The target was a probable nicotinate-nucleotide adenylyltransferase from Desulfobulbales.

Target sequence: MQNIGLLGGTFDPVHNGHLQLGEKVLEKFNLDKIVFIPAAHPPHKNGTVIVDVEHRLEMLRLAIGDMHRLELSRIEVSRDTASYTFDTIQQLSRDSGYRAHYHFIIGYDALSEIETWYRWKDLLSTTNFIVAVRSGFSLKQILQLLERNGFSPDKGNEERWIGEQNCNEVLFLAGEIVDISSTDIRFRIASDKTWSDLVPSAVADYINLHRLYRS

Starting minibinder sequence: MLTDEQRAELIRLARDRVASLREERGPDKPYVVRVRELLAEAENAGDEDAFQLALLKLSDLFAEQRGPYGSRYSEPAERFIRAVERNIRGL

Predicted structure:
């Protein structure tokens, strides 16, 4: 039985913050690997041409490099339709023959909005979560959400909440997370400001070679 | 770069969406706190780059609430996103 962290995103581009989060999750929770899941269709692009998915995939591959415990999945890219997190995790579970425990990595602010997601009750009741928290933020709303959905704190471990019948868990990742955003990087490239130290060097070389994100 | 009129319109539209979020979800939800922080960054920006970056981040956060995640359509969010596309992302 493998314990796998799932890190979804547009990765437009992938950056050092994504890699640091993956490494912190691996270390903290002794996971076997992190699987990066790039989205096929970023939800926020209205008429603006974004970088083609094949560029985003290649940059992610370059960022992962030869690191054994980091993998890339094309599962969402390969779909003809919108990708919902619930469907993606269900497909991954079927494809692994139910021999993996998936931990969906999510920011505390995104988790606070999970009730707006497709089939969120099923997702919350069947999936493990790793919640990245920002220092100084109150978790009150998130803990109330978990309580009303049948989770209770694990005695002896305040960073762990247990779902009904002990079928799934929510783990909180405490500590500093580097605050790097793809939006900031894209803005810096378009504005001819310094950016290359915010991504792996192979990714920076790729962006320059293909002149990505330049207006 | 942006005119005073364009800046005022962008801020007005952002304020409209933040106000609707506060009514819908309450002022203390982490997502609402995050969007209020970005709006404040734009309102207090000391230069054009800081202003535009804050609004771009805000637009991305609003856009994350639509589409494949099953989020409900929000006309205030869409009005703001379109205004950012026209005035900032149309580089």
């Amino acid at each position: 039985m493998q314990n796998i962290g799932l890190l979804g995103g547009t990765f437009d581009p992938v950056h050092n913050g994504h890699l640091q989060l993956g490494e912190k999750v691996l270390e903290k929770f002794n996971l076997d690997k992190i699987v990066f899941i790039p989205a096929a269709h970023p939800p926020h692009k209205n008429g603006t041409v974004i970088v083609d998915v094949e560029h985003r995939l290649e940059m992610l591959r370059l960022a992962i490099g030869d690191m054994h415990r980091l993998e890339l999945s094309r599962i969402e890219v390969s779909r003809d339709t919108a990708s919902y997190t619930f469907d993606t995790i269900q497909q991954l579970s079927r494809d692994s023959g139910y021999r993996a425990h998936y931990h969906f990595i999510i920011g505390y602010d995104a988790l606070s909005e999970i009730e707006t997601w497709y089939r969120w009750k099923d997702l919350l009741s069947t999936t493990n979560f790793i919640v990245a928290v920002r220092s100084g933020f109150s978790l009150k709303q998130i803990l109330q959400l978990l309580e009303r959905n049948g989770f209770s704190p694990d005695k002896g471990n305040e960073e762990r909440w247990i779902g009904e019948q002990n079928c799934n868990e929510v783990l909180f990742l405490a500590g500093e997370i580097v605050d790097i955003s793809s939006t900031d990087i894209r803005f810096r490239i378009a504005s001819d400001k310094t950016w290359s130290d915010l991504v792996p060097s192979a990714v920076a070389d790729y962006i320059n070679l293909h002149r990505l994100y330049r207006s | 770069m942006l005119t005073d009129e364009q800046r005022a319109e962008l801020i007005r539209l952002a304020r409209d969406r933040v106000a609707s979020l506060r009514e819908e979800r309450g002022p203390d939800k982490p997502y609402v706190v995050r969007v209020r922080e970005l709006l404040a960054e734009a309102e207090n920006a000391g230069d054009e780059d800081a202003f535009q970056l804050a609004l771009l981040k805000l637009s991305d956060l609003f856009a994350e609430q639509r589409g494949p995640y099953g989020s409900r359509y929000s006309e205030p969010a869409e009005r703001f996103i379109r205004a950012v596309e026209r005035n900032i992302r149309g580089l």

All structures and changes in binding described here were predicted by computation, not measured.

## Mutant 1

The binder's loop residue Lys29 was changed to His and Glu85, in helix 4, to Asp. The predicted effect on binding was positive, and this mutant became the reference. His29 kept a hydrogen bond to the backbone of target Ser112 and lay against Ser112 and Glu113, giving up the salt bridge to Glu113. The shorter Asp85 lost a hydrogen bond to target Thr48. These contacts did not clearly explain the gain.

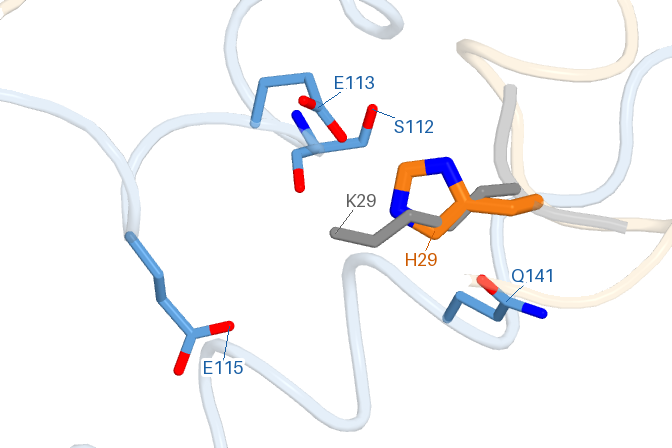
Lys29 to His near target Ser112, Glu113 and Gln141, with the old side chain gray, the new one orange and target residues blue. The close-ups each come from a single predicted structure, whose polar contacts are dashed; some don't hold up in repeat predictions, and the text doesn't count them.

## Mutant 2

Glu37 to Gln in helix 2, with Leu53 to Met in helix 3, was predicted to diminish binding sharply. In the reference, Glu37 formed a salt bridge with target Arg134, and Leu53 rested against target Thr183, Asp184 and Phe187. The mutant could not be placed reliably on the target, so lost charge pairing and disturbed packing were both possible causes.

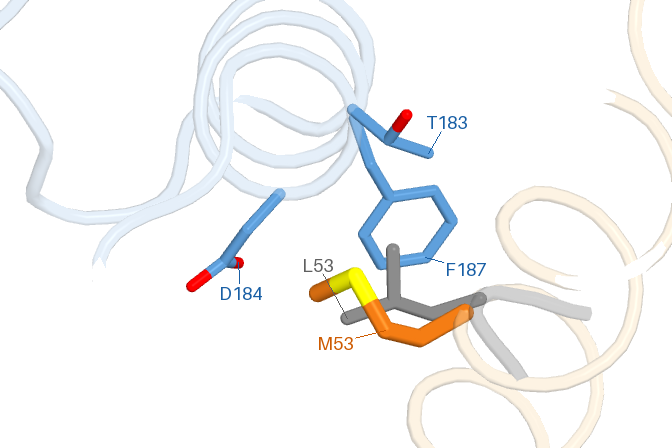
Leu53 to Met beside target Thr183, Asp184 and Phe187.

## Mutant 3

With Val33 to Ala in helix 2 and Gln65 to Leu in helix 3, the design scored below the reference. Ala33 still reached target Phe137, but Leu65 could not make the glutamine's hydrogen bond to target Glu113. Binder His29 also switched its hydrogen bond from Ser112 to Glu113. Either the smaller side chain at 33 or the loss of polarity at 65 may have been responsible.

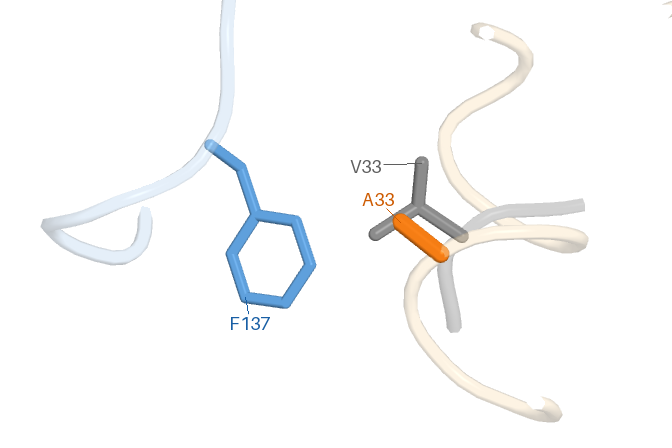
Val33 to Ala beside target Phe137.

## Mutant 4

Lys57 to Glu and Leu61 to Gln, both in helix 3, made the design far less likely to bind, by the model. Glu57 stayed against target Thr183 and gained a hydrogen bond to Ser181, while position 61 only grazed target Asp109 before and after. Binder His29 lost its bond to Ser112. A negative charge near target Asp184 may have been unfavorable, although neither change was tested alone.

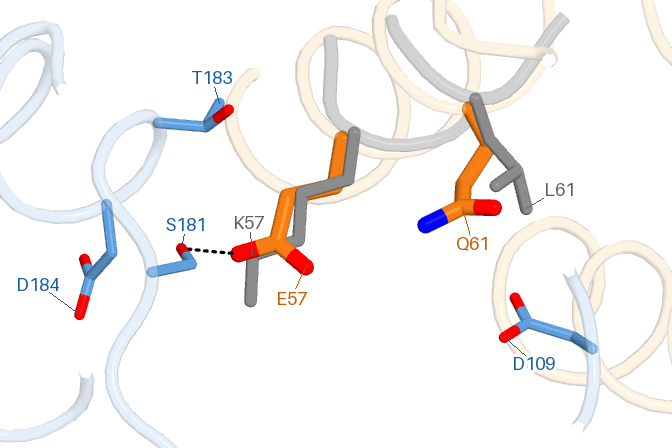
Lys57 to Glu and Leu61 to Gln near target Asp109, Ser181, Thr183 and Asp184.

## Mutant 5

Pro68 to Tyr, at the end of helix 3, was expected to enhance affinity greatly and gave a new reference. The proline had touched target Ser83, whereas the tyrosine reached Gly8 and Ala39. Binder Gln65 also gained hydrogen bonds to target Trp117 and the Ala110 backbone. The larger side chain probably filled space that proline left empty, and removing proline's backbone constraint may have helped its neighbors settle.

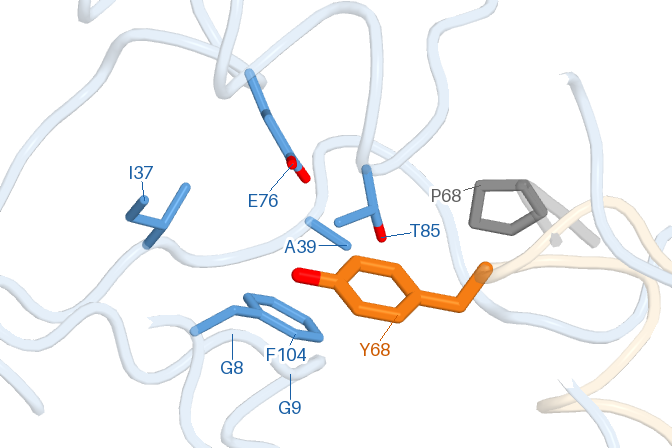
Pro68 to Tyr near target Gly8, Ala39, Thr85 and Phe104.

## Mutant 6

Gly67 to Tyr and Tyr68 to Arg, adjacent in helix 3, were predicted to boost binding, and both were carried forward. Gly67 had made little contact, but Tyr67 lay against target Pro43 and His44, whose rings suit an aromatic partner. Arg68 kept the contact with target Gly8, added a hydrogen bond to its backbone, and made a main-chain hydrogen bond with target Thr85. Their separate contributions were unresolved.

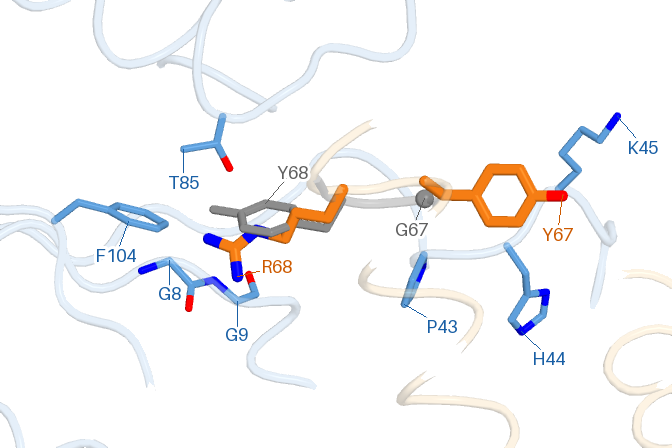
Gly67 to Tyr and Tyr68 to Arg near target Gly8, Pro43, His44 and Thr85.

## Mutant 7

Ser71 to Arg, in the loop after helix 3, with Ile81 to Val in helix 4, was expected to reduce affinity. Arg71 kept the contact with target Thr116 and added a salt bridge to Glu113, while Val81 met target His44. However, binder Gln65 lost its hydrogen bond to Ala110, and Arg68 lost those to Gly8 and Thr85. The new contacts apparently did not offset this disruption.

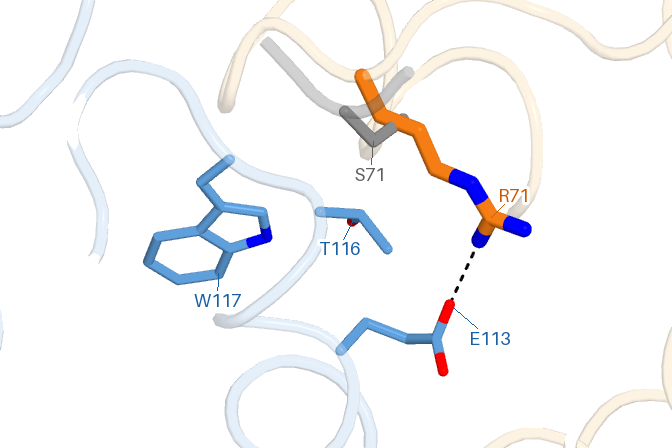
Ser71 to Arg near target Glu113, Thr116 and Trp117.

## Mutant 8

His29 to Ser and the C-terminal Leu91 to Arg left predicted binding about the same, and neither was kept. Ser29 lost the hydrogen bond to target Ser112, and position 91 moved from target Asn46 to Thr48. Binder Arg68 exchanged its Gly8 hydrogen bond for a salt bridge with target Glu76. The histidine's contacts therefore seemed dispensable in this setting.

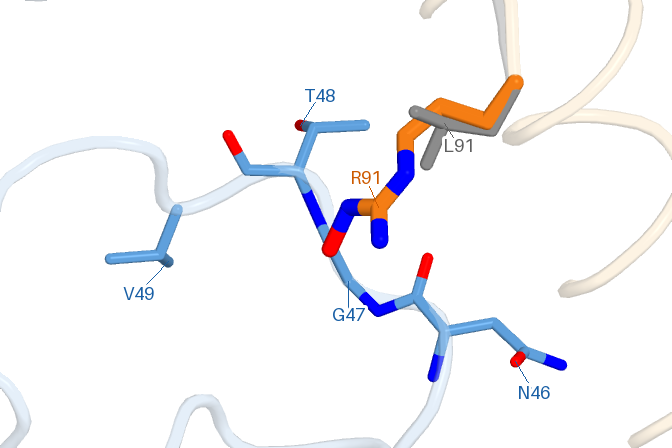
Leu91 to Arg near target Asn46, Thr48 and Val49.

## Mutant 9

Val33 to Ile with Leu91 to Met scored level with the reference, which was retained. Both side chains remained hydrophobic, but their contacts with target Phe137 and Asn46, respectively, became marginal. Close packing at these sites appeared to matter little.

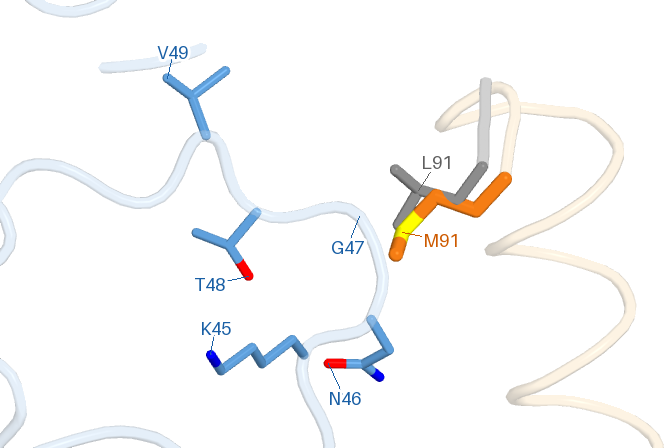
Leu91 to Met near target Lys45, Asn46 and Thr48.

## Mutant 10

For Glu48 to Asp in helix 3, combined with Ser71 to Ala, the predicted effect was neutral, and the reference stood. Neither acid at position 48 engaged the target consistently. Ala71 only brushed target Thr116, but binder Arg72 now rested against that residue, possibly compensating. Arg68 again traded its Gly8 bond for target Glu76.

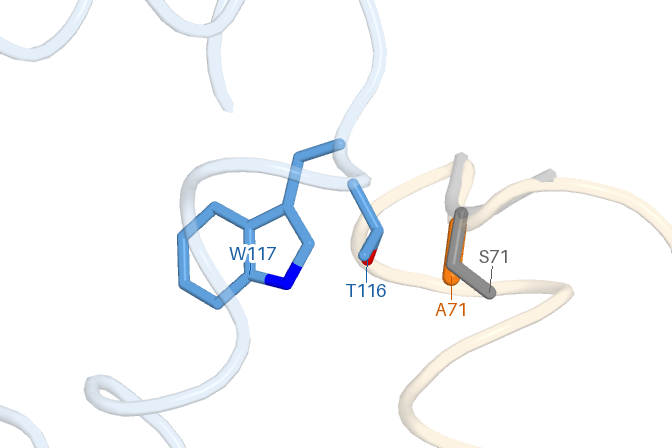
Ser71 to Ala beside target Thr116 and Trp117.

## Mutant 11

Glu37 to Phe, with Asp85 returned to Glu, was expected to leave affinity essentially unchanged and was not adopted. Phe37 lost the salt bridge to target Arg134, while Glu85 reached target His44 and binder Arg34 formed a salt bridge with target Asp109. The Arg134 pairing thus seemed replaceable, which cast suspicion on Met53 in mutant 2 without proving it responsible.

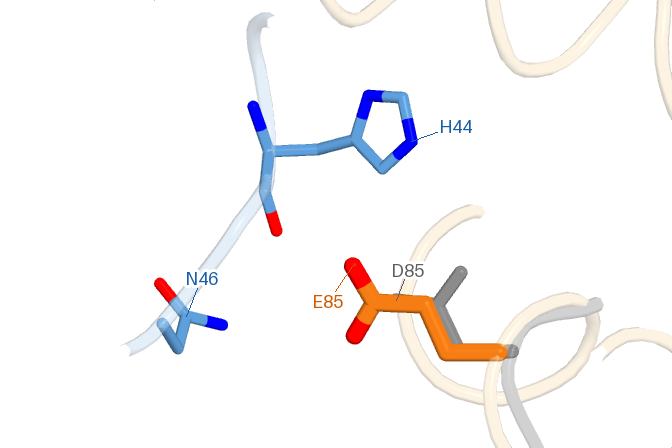
Asp85 to Glu near target His44 and Asn46.

## Mutant 12

Ser71 to Ala alone was about as likely to bind as the reference, by the model, and was not kept. As in mutant 10, contact with target Thr116 passed largely to binder Arg72, and Arg68 turned to target Glu76. The serine hydroxyl appeared unnecessary.

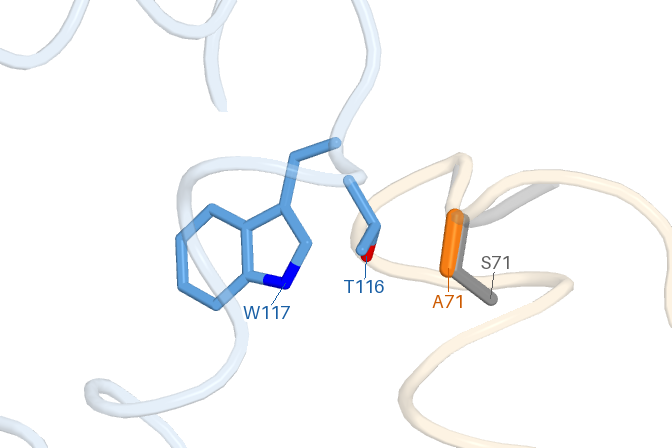
Ser71 to Ala next to target Thr116 and Trp117.

## Mutant 13

Arg34 to Trp in helix 2, together with Gln65 to Ala, was predicted to diminish binding greatly. Trp34 touched target Asp109 and Ala110 and removed a positive charge near target Arg134. Ala65, however, lost the glutamine's hydrogen bonds to target Ala110 and Trp117 and its contact with Glu113. Main-chain bonds from binder Gly70 to target Tyr118 and from Arg72 to Thr116 also disappeared, suggesting that the loop had loosened.

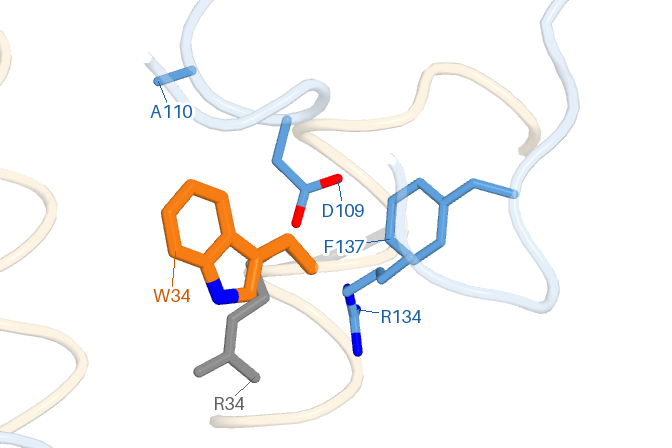
Arg34 to Trp near target Asp109, Ala110, Arg134 and Phe137.

## Mutant 14

Leu56 to Met and Arg66 to Met, both in helix 3, had little predicted effect and were not retained. Met56 covered target Phe187 as leucine had, consistent with their similar hydrophobicity, and position 66 stayed in only faint contact with target Tyr84. Binder Asp60 lost its salt bridge to target Arg186 without an evident net cost.

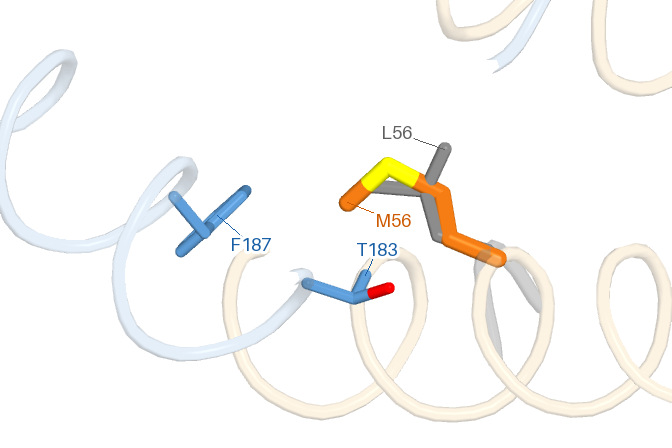
Leu56 to Met beside target Thr183 and Phe187.

## Mutant 15

Arg34 to Tyr alone scored below the reference. Tyr34 still contacted target Asp109, but the main-chain bonds from binder Arg68 to Thr85 and from Arg72 to Thr116 were lost. A flexible, positive side chain may suit Asp109 better than an aromatic ring, despite nearby Arg134. The larger predicted loss in mutant 13 could have reflected the bulkier tryptophan, the removal of Gln65, or both.

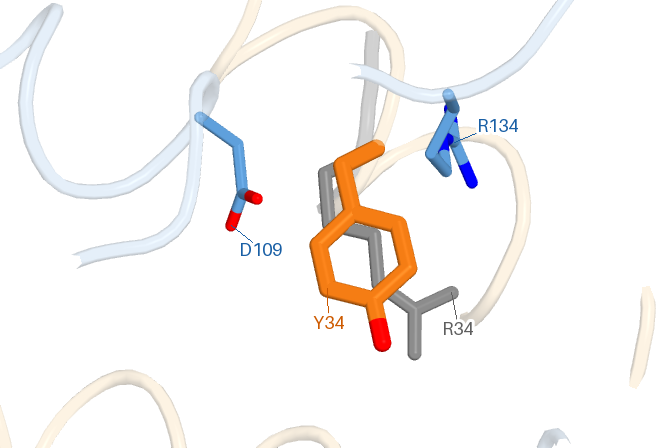
Arg34 to Tyr near target Asp109 and Arg134.

## Final design and target preferences

Mutant 6 was the best design, with a confidently modelled interface and predicted binding far above that of the start. It carried Lys29 to His, Gly67 to Tyr, Pro68 to Arg and Glu85 to Asp.

Final sequence: MLTDEQRAELIRLARDRVASLREERGPDHPYVVRVRELLAEAENAGDEDAFQLALLKLSDLFAEQRYRYGSRYSEPAERFIRAVDRNIRGL

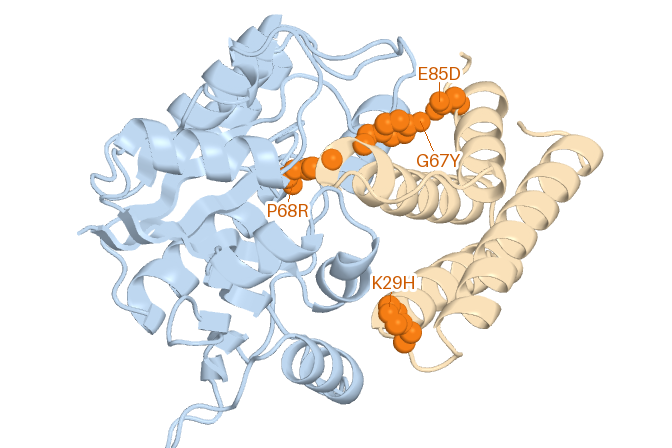
The final complex, with the target pale blue, the binder pale orange and side chains that differ from the start as orange spheres.

The predictions favored a large side chain at binder position 68, Tyr or Arg, reaching target Gly8, with Arg68 accompanied by an aromatic residue at 67 against Pro43 and His44. Next to these, binder Tyr69 lay against target Phe104, Ile106 and Trp117, and polar Gln65 bonded to Ala110 and Trp117. Main-chain bonds from this segment to target Thr85, Thr116 and Tyr118 appeared worth preserving.

Elsewhere, the modelled interface relied on hydrophobic Leu53 and Leu56 against target Phe187, and Arg was preferred at 34 beside target Asp109. Binder positions 29, 48, 66, 85 and 91 tolerated the substitutions tried, as did 71 with Ala.

The predictions argued against proline at 68 and aromatic residues at 34. Less certainly, because they were tested only in pairs, they disfavored nonpolar residues at 65, Met at 53, Glu at 57 with Gln at 61, and Arg at 71.